# A helical minibinder for archaeal ribosomal protein uL14

Our target is the archaeal large ribosomal subunit protein uL14: MKPLGSNITRTLDLGAELTCADNSGAKELKIIGVKSRKGRRSRRESAGVGDIVKVKILRGDQEVKHQVFDAVVVRQAKEFQRPNGLSVKFEDNAAVLIEEETMLPKGNVTKGPIAKEVVQRFSPIGKIASKVV

We start from this 66-residue minibinder: ESPLERFLRIRDLLRKRIEAGEITPSELRNKMNLALSWLEDQEGVSEEEIREGRRVKEELLRRYAQ

A model of the two together, with the target as the first chain:
């Protein structure tokens, strides 16, 4: 996986709640683990844009509610720095669900903007993104 | 695992899911298209490997999605 060029400030700790930014059926997510880019459990306790996290579904359709999935953080409210000193922040903290074994997104449409850092690292998410910022 | 080997593993997983009725033909098509797009984006993947991935995708879709 390619390293990001941006300096991501990671502030989303275990227990943080995220909006689900896809049409998978999930609406609200809770971080219960931070994973490496290879999908393995990480020692890190915090996450940011472009990180893989393990989440529990807090709200959503009955078939997904209370289940555990992997997800990629696609937006964060905490400001982070891009090359040339440009800074970016989003209005919320959000993630899209992925399937653990395939690393493919569970949904086929995203909701709201997707950070370009995510598209750079996870090209299948870019293919379903409606807006990349 | 090489990018093509991973693509073939994804194909095998999706074949099992469509055979078990766990995904629809439309979902199979979408997931296989995403997987091929991912393979095409990998560095070090030859044109031959991409053609093989495309052929494998079309074979699976022909059998289960058309």
């Amino acid at each position: 996986m390619k390293p990001l060029g941006s300096n991501i400030t990671r502030t989303l700790d275990l227990g943080a709640e995220l909006t689900c930014a896809d049409n998978s059926g999930a609406k609200e997510l809770k971080i219960i683990g931070v994973k490496s880019r290879k999908g393995r459990r990480s020692r890190r306790e915090s996450a940011g844009v472009g990180d893989i996290v393990k989440v529990k579904i807090l709200r959503g359709d009955q078939e997904v509610k209370h289940q555990v999935f992997d997800a990629v953080v696609v937006r964060q409210a905490k400001e982070f720095q891009r090359p040339n000193g440009l800074s970016v922040k989003f209005e919320d903290n959000a993630a899209v669900l992925i399937e653990e074994e395939t690393m493919l997104p569970k949904g086929n449409v995203t909701k709201g903007p997707i950070a370009k850092e995510v598209v750079q690292r996870f090209s299948p998410i870019g293919k379903i993104a409606s807006k990349v910022v | 695992e090489s990018p093509l080997e991973r693509f073939l593993r994804i194909r095998d997983l999706l074949r099992k899911r469509i055979e078990a009725g766990e995904i629809t033909p439309s979902e199979l098509r979408n997931k296989m298209n995403l997987a091929l797009s991912w393979l095409e984006d990998q560095e070090g993947v030859s044109e031959e490997e991409i053609r093989e991935g495309r052929r494998v995708k079309e074979e699976l879709l022909r059998r289960y999605a058309q």

The site has two parts: a stretch from Glu99, on a strand, through a loop to Asn108, and a helical patch from Ser123 to Ile128. From the binder's first helix, Ile10 rests on target Thr102, Leu13 lies against Glu101, and Arg17 forms a salt bridge with Glu99. From its second helix, Lys31 meets the loop, Leu34 sits between target Pro105 and Lys127, and Ser37, Trp38 and Asp41 face the helical patch.

The structures here are predicted, and every binding outcome is computed from them rather than measured. We compare each variant with the baseline, the best design so far.

## The two contact helices

We begin with I10T + R17P, which is predicted to weaken binding. The binder's Ile10 covered target Thr102 and its Arg17 paired with Glu99, but now the model cannot place the binder reliably. Threonine offers less nonpolar surface, while proline removes the charge and tends to break helices. Either could be responsible.

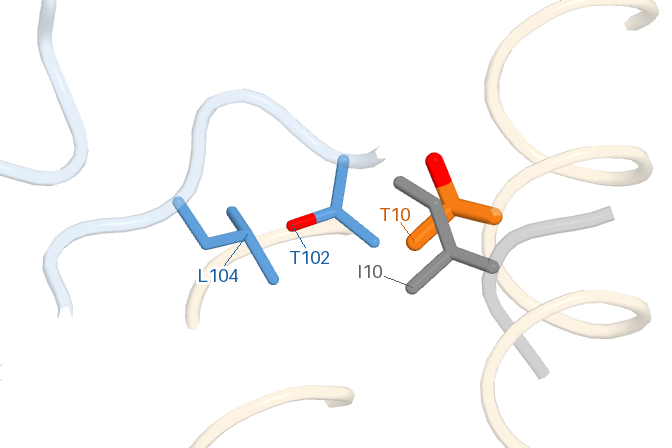
I10T near target Thr102 and Leu104, with the old side chain gray, the new one orange and target residues blue. These views use one predicted model apiece and draw its polar contacts as dashes; a bond that most other predictions lack is treated as absent in the text.

With P25A + E27D, predicted binding is about the same. Both positions are on the binder's second helix, and neither keeps a steady contact with the target before or after. The baseline stays.

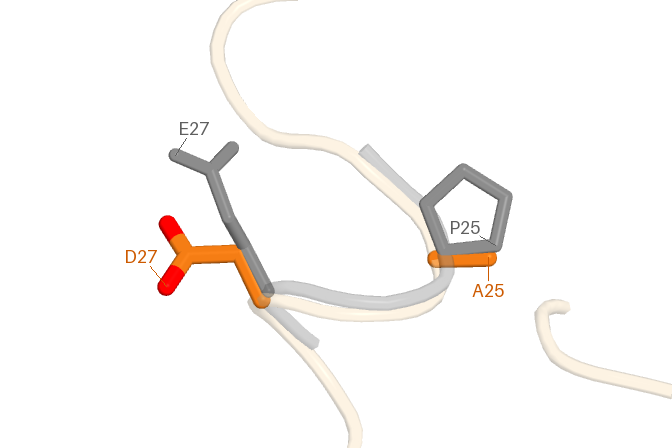
P25A and E27D, with no target residue close enough to be drawn.

R9I + L34A gives a poorer predicted binder. Binder Arg9 only grazed target Glu101, whereas Leu34 packed against Pro105 and Lys127. No dependable complex emerges. A gap left by the small alanine is a plausible cause, though the paired change prevents us from isolating it.

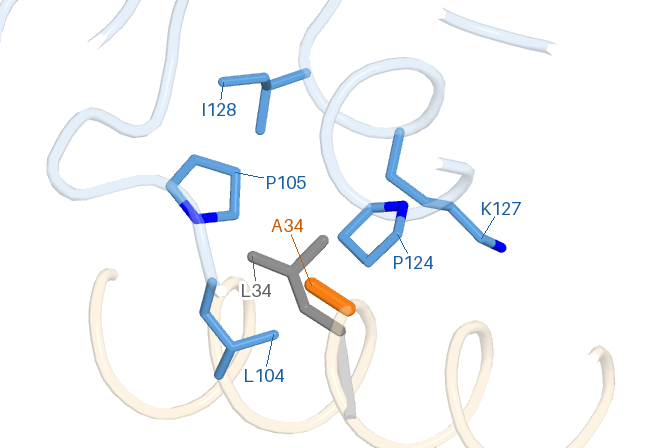
L34A among target Leu104, Pro105, Pro124, Lys127 and Ile128.

N30L + D41Q leaves predicted affinity essentially level. Leucine at binder position 30 settles against target Asn108, which the asparagine only brushed, and Gln41 keeps the hydrogen bond to Ser123 that aspartate made. Binder Arg6 also picks up target Met103. Added contacts, then, need not mean a predicted gain, and we keep neither change.

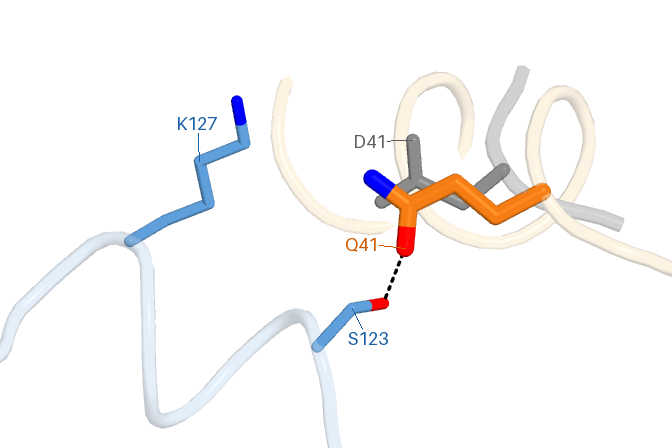
D41Q beside target Ser123 and Lys127.

Predicted affinity falls with L13D + N30F, and the binder's position becomes uncertain. Its Leu13 lay against target Glu101, so aspartate there may bring two negative charges together. Phenylalanine also adds a large ring where Asn30 had just reached target Asn108.

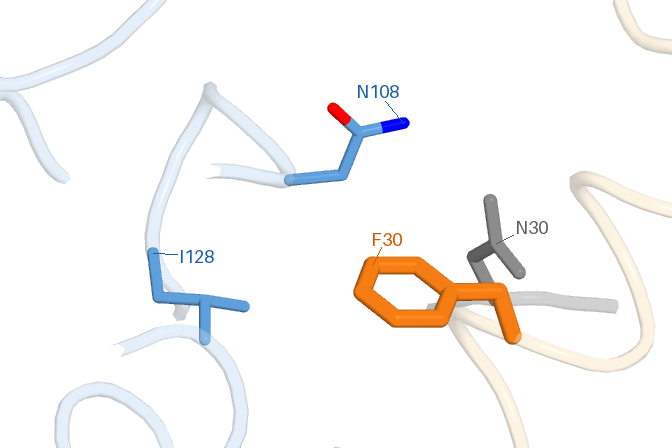
N30F near target Asn108 and Ile128.

## Around target Pro105

Now a single change, L34F, which is predicted to bind worse. The binder's leucine fitted between target Pro105 and Lys127; with phenylalanine, the model finds no convincing arrangement. Both residues are hydrophobic, so shape is the likely issue: a broad, rigid ring may not fit this space.

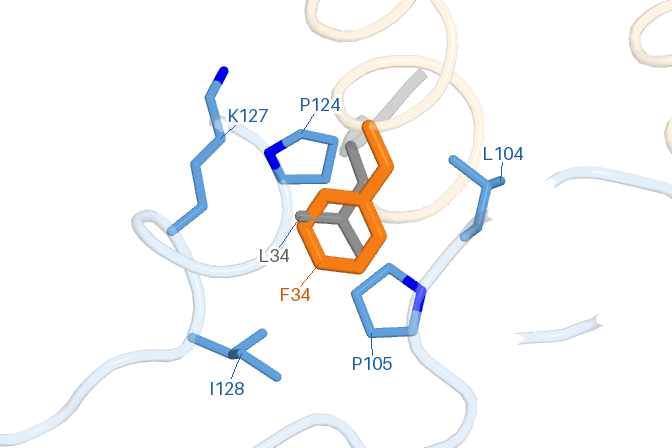
L34F surrounded by target Leu104, Pro105, Pro124, Lys127 and Ile128.

L13Q + L34F is also a poorer predicted binder than the baseline. Glutamine replaces the leucine beside target Glu101, and again the docking is unreliable. Since L34F does this by itself, we learn little about the glutamine.

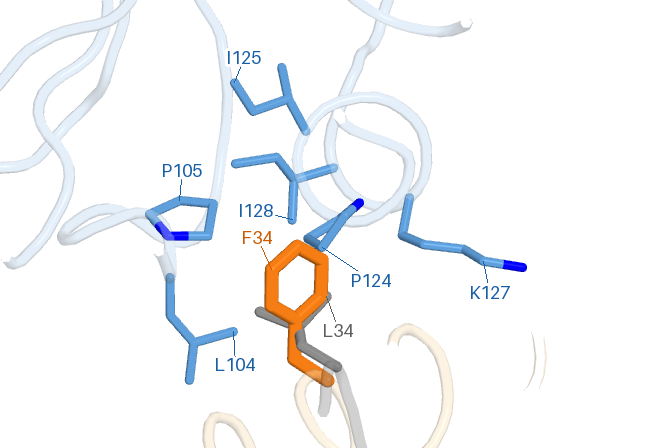
L34F near target Pro105, Pro124, Ile125 and Lys127.

For R17I + K31R, predicted affinity drops. Isoleucine cannot reproduce binder Arg17's salt bridge to Glu99. Binder Lys31 lay along target Leu104 and hydrogen-bonded to the Pro105 backbone; arginine preserves its charge but has a wider tip. With no trustworthy structure, we cannot divide the blame.

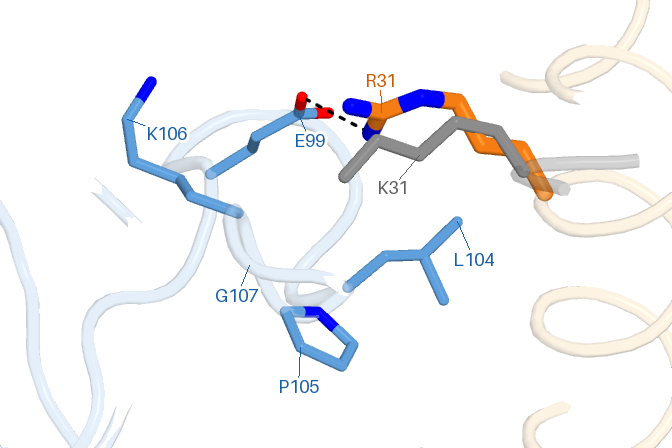
K31R beside target Glu99 and the loop from Leu104 to Gly107.

L13T + L34I makes little difference to predicted binding. Binder Thr13 retains the contact with target Glu101 and adds Thr102. Ile34 keeps Lys127 but trades Pro105 for Pro124 and Ile128. Isoleucine has leucine's size and nonpolar character, which probably explains why it is accommodated. The baseline is unchanged.

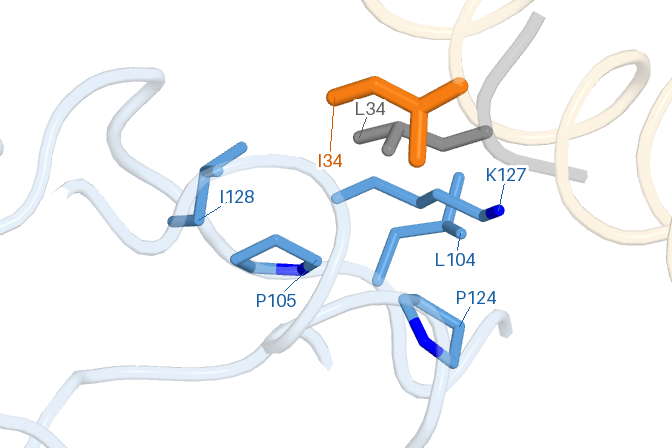
L34I among target Leu104, Pro105, Pro124, Lys127 and Ile128.

## The helical patch and the neighboring loop

D41S has no appreciable effect on predicted affinity. The binder's serine hydrogen-bonds to target Ser123, as aspartate and glutamine did. That bond evidently needs no negative charge. We keep Asp41.

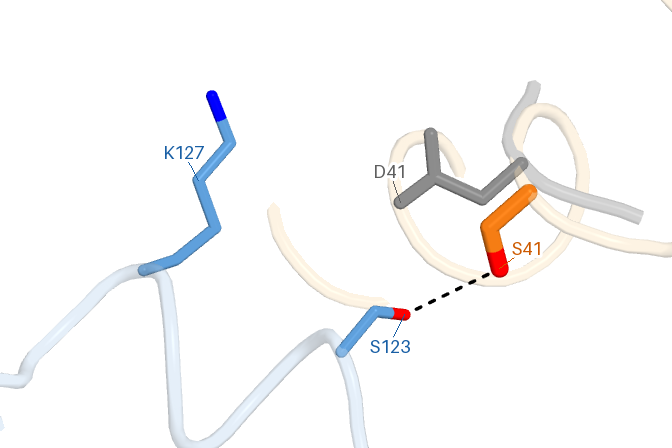
D41S next to target Ser123 and Lys127.

K31L is predicted to weaken binding, and the complex is no longer well defined. Leucine could in principle cover target Leu104, but its side chain cannot donate a hydrogen bond to the Pro105 backbone. This single change suggests that the binder needs lysine's reach and charged tip here.

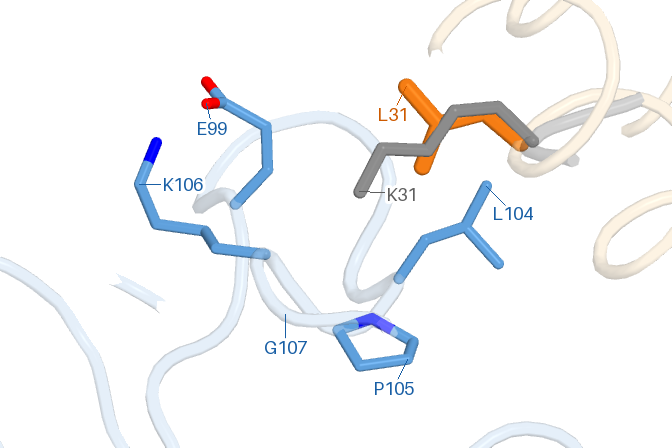
K31L facing target Glu99, Leu104, Pro105 and Lys106.

L13A + L34P is predicted to bind worse too, with no reliable placement. Alanine trims the binder side chain that met target Glu101. Proline replaces the leucine against Pro105 and Lys127, and probably distorts the second helix as well.

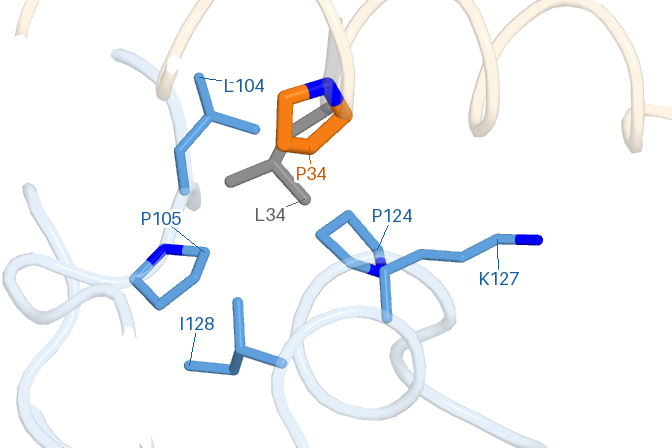
L34P laid onto the earlier design's pose, near target Pro105, Pro124 and Lys127.

With L34Y + A35M, we get a poorer predicted binder whose position is unresolved. Tyrosine puts another ring between target Pro105 and Lys127, and methionine lengthens a binder residue that only skimmed Leu104. Crowding would fit what we saw with phenylalanine, although either change could contribute.

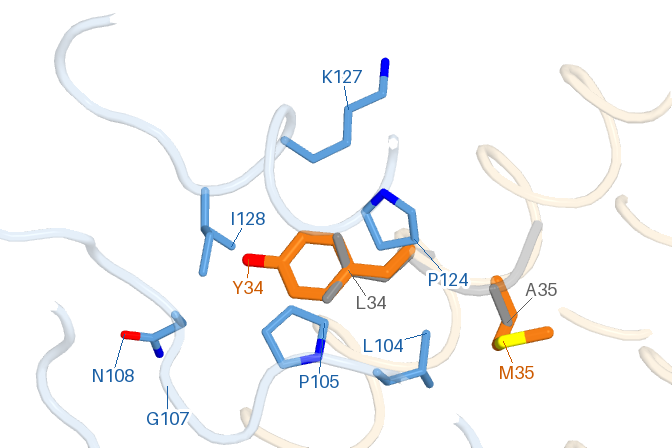
L34Y and A35M near target Leu104, Pro105, Asn108 and Lys127.

## The loop from Glu99 to Asn108

L14Y + N30H is predicted to strengthen binding. Binder Leu14 had no lasting target contact, but tyrosine packs against Thr102 and Leu104 and hydrogen-bonds to Glu99. Its ring and hydroxyl suit a surface where nonpolar groups adjoin an acid. Meanwhile, binder His30 rests on target Asn108, which Asn30 hardly reached. We cannot separate the two contributions, and both changes enter the new baseline.

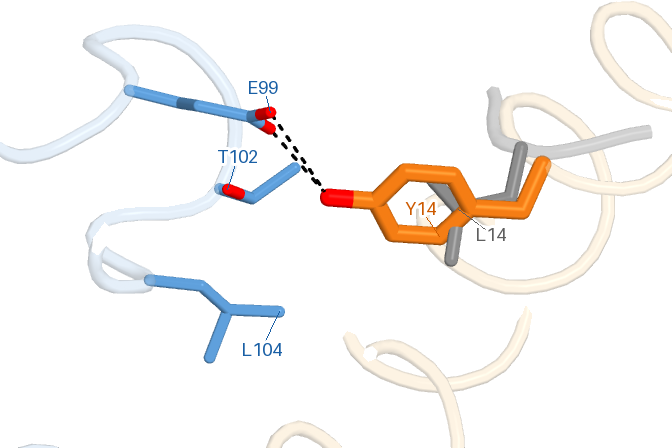
L14Y with target Glu99, Thr102 and Leu104.

On that background, L13V makes predicted affinity rise sharply. The binder's leucine touched target Glu101; valine sits on Thr102 instead. Notice the neighbors: binder Tyr14 now also packs against Glu99 and hydrogen-bonds to Thr102, while Lys31 gains a salt bridge to Glu99. The shorter side chain may let the binder seat more snugly against the loop. We carry Val13 forward.

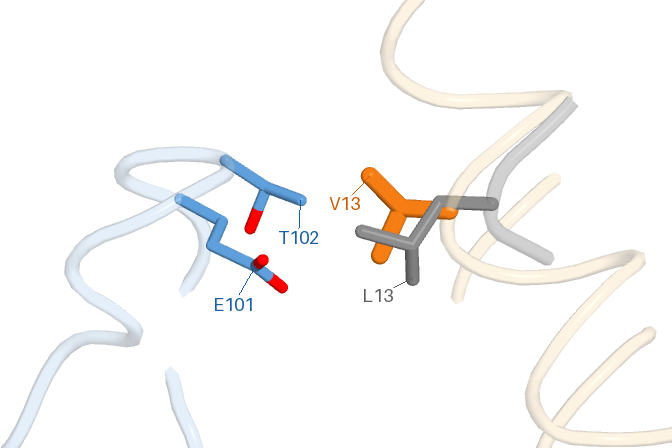
L13V beside target Glu101 and Thr102.

Y14R + R17K is predicted to bind far worse, and the model loses any clear binding arrangement. In the baseline, binder Tyr14 engages target Glu99, Thr102 and Leu104, and Arg17 bridges both Glu99 and Glu101. The replacements are positive, so charge alone seems insufficient near these acids. The tyrosine ring, arginine's broad bonding group, or both may be needed.

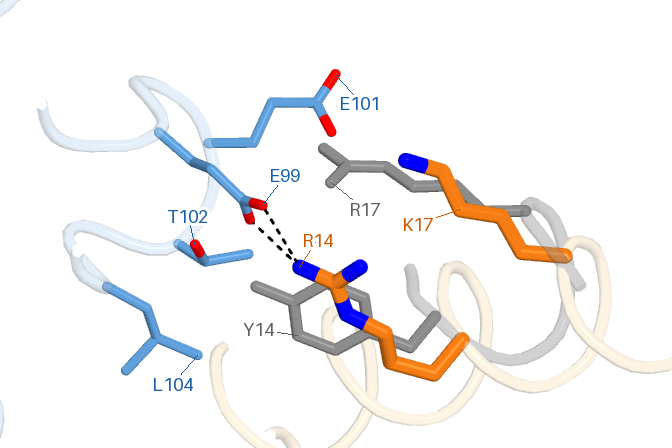
Y14R and R17K facing target Glu99, Glu101, Thr102 and Leu104.

R17L + H30S brings a large fall in predicted affinity. Binder Leu17 makes no steady contact, so both of arginine's salt bridges disappear, and Lys31 loses its bridge to Glu99 too. Ser30 only grazes target Asn108, where histidine packed. Binder Leu34 gains a contact with Pro124 and Ser37 a hydrogen bond to Lys127, without making up the difference. The lost charge pairs are a likely cause, though the serine may share responsibility.

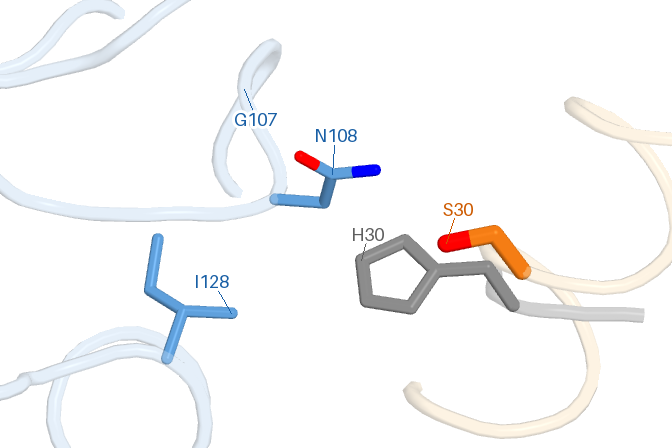
H30S near target Gly107, Asn108 and Ile128.

## Target Ser123 and Lys127, and the binder's periphery

S37V + D41S yields a better predicted binder. Binder Ser37 lay against target Lys127, and valine covers both Lys127 and Ser123, plausibly using the lysine's hydrocarbon stem as a nonpolar surface. Position 41 exchanges the salt bridge it makes with Lys127 in this baseline for a hydrogen bond to Ser123. Binder Leu34 adds contacts with Leu104 and Pro124, while Arg9 loses a hydrogen bond to the Glu101 backbone. D41S alone was neutral, which points toward valine, but that was on a different baseline. We keep both changes.

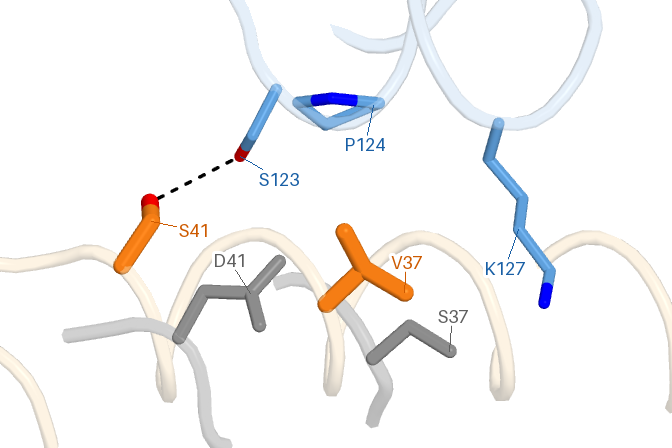
S37V and D41S against target Ser123, Pro124 and Lys127.

Predicted binding holds about steady with E22K + G53A. Position 22 is in a binder loop and position 53 in its third helix, and neither engages the target before or after. Binder Arg9 regains its backbone hydrogen bond to Glu101 with no evident benefit, so the baseline stands.

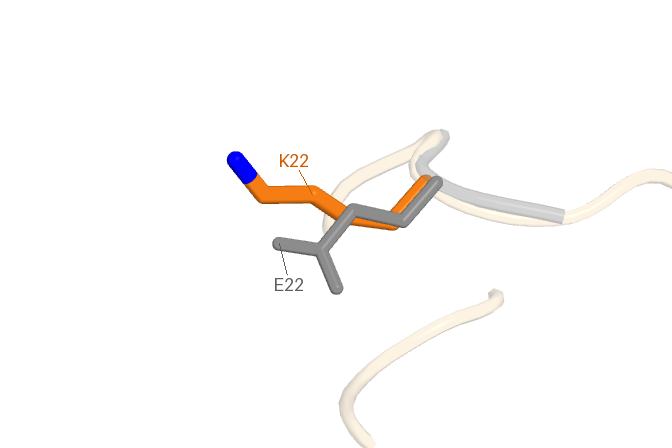
E22K, with no target residue near enough to be shown.

## What uL14 asks of a binder

The best design carries L13V + L14Y + N30H + S37V + D41S. It is predicted to bind far better than the starting design, with a confidently modelled interface: ESPLERFLRIRDVYRKRIEAGEITPSELRHKMNLALVWLESQEGVSEEEIREGRRVKEELLRRYAQ

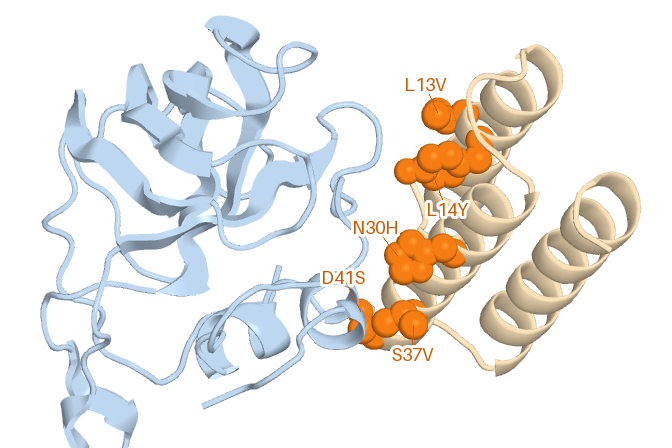
The whole final complex, with the target pale blue, the binder pale orange and side chains that differ from the start as orange spheres.

Along the target's loop, the predictions favor compact packing combined with well-placed polar groups. Binder Ile10 and Val13 cover Thr102, and Tyr14 spans Glu99, Thr102 and Leu104. Arg17 pairs with both glutamates, Lys31 links Glu99 to the backbone of Pro105 and Lys106, and His30 lies against Asn108.

Toward the helical patch, they favor a medium-sized aliphatic residue at binder position 34, where leucine touches Leu104, Pro105, Pro124, Lys127 and Ile128. Valine at 37 covers Ser123 and Lys127, and position 41 suits a polar partner for Ser123. Binder Trp38 rests on Pro124 and Glu43 on Lys2, though neither was varied.

The predictions argue against an aromatic ring at 34 or leucine at 31. With less certainty, because these changes came in pairs, they also disfavor alanine at 34, proline within the contact helices, an acid at 13, and giving up Tyr14 or Arg17.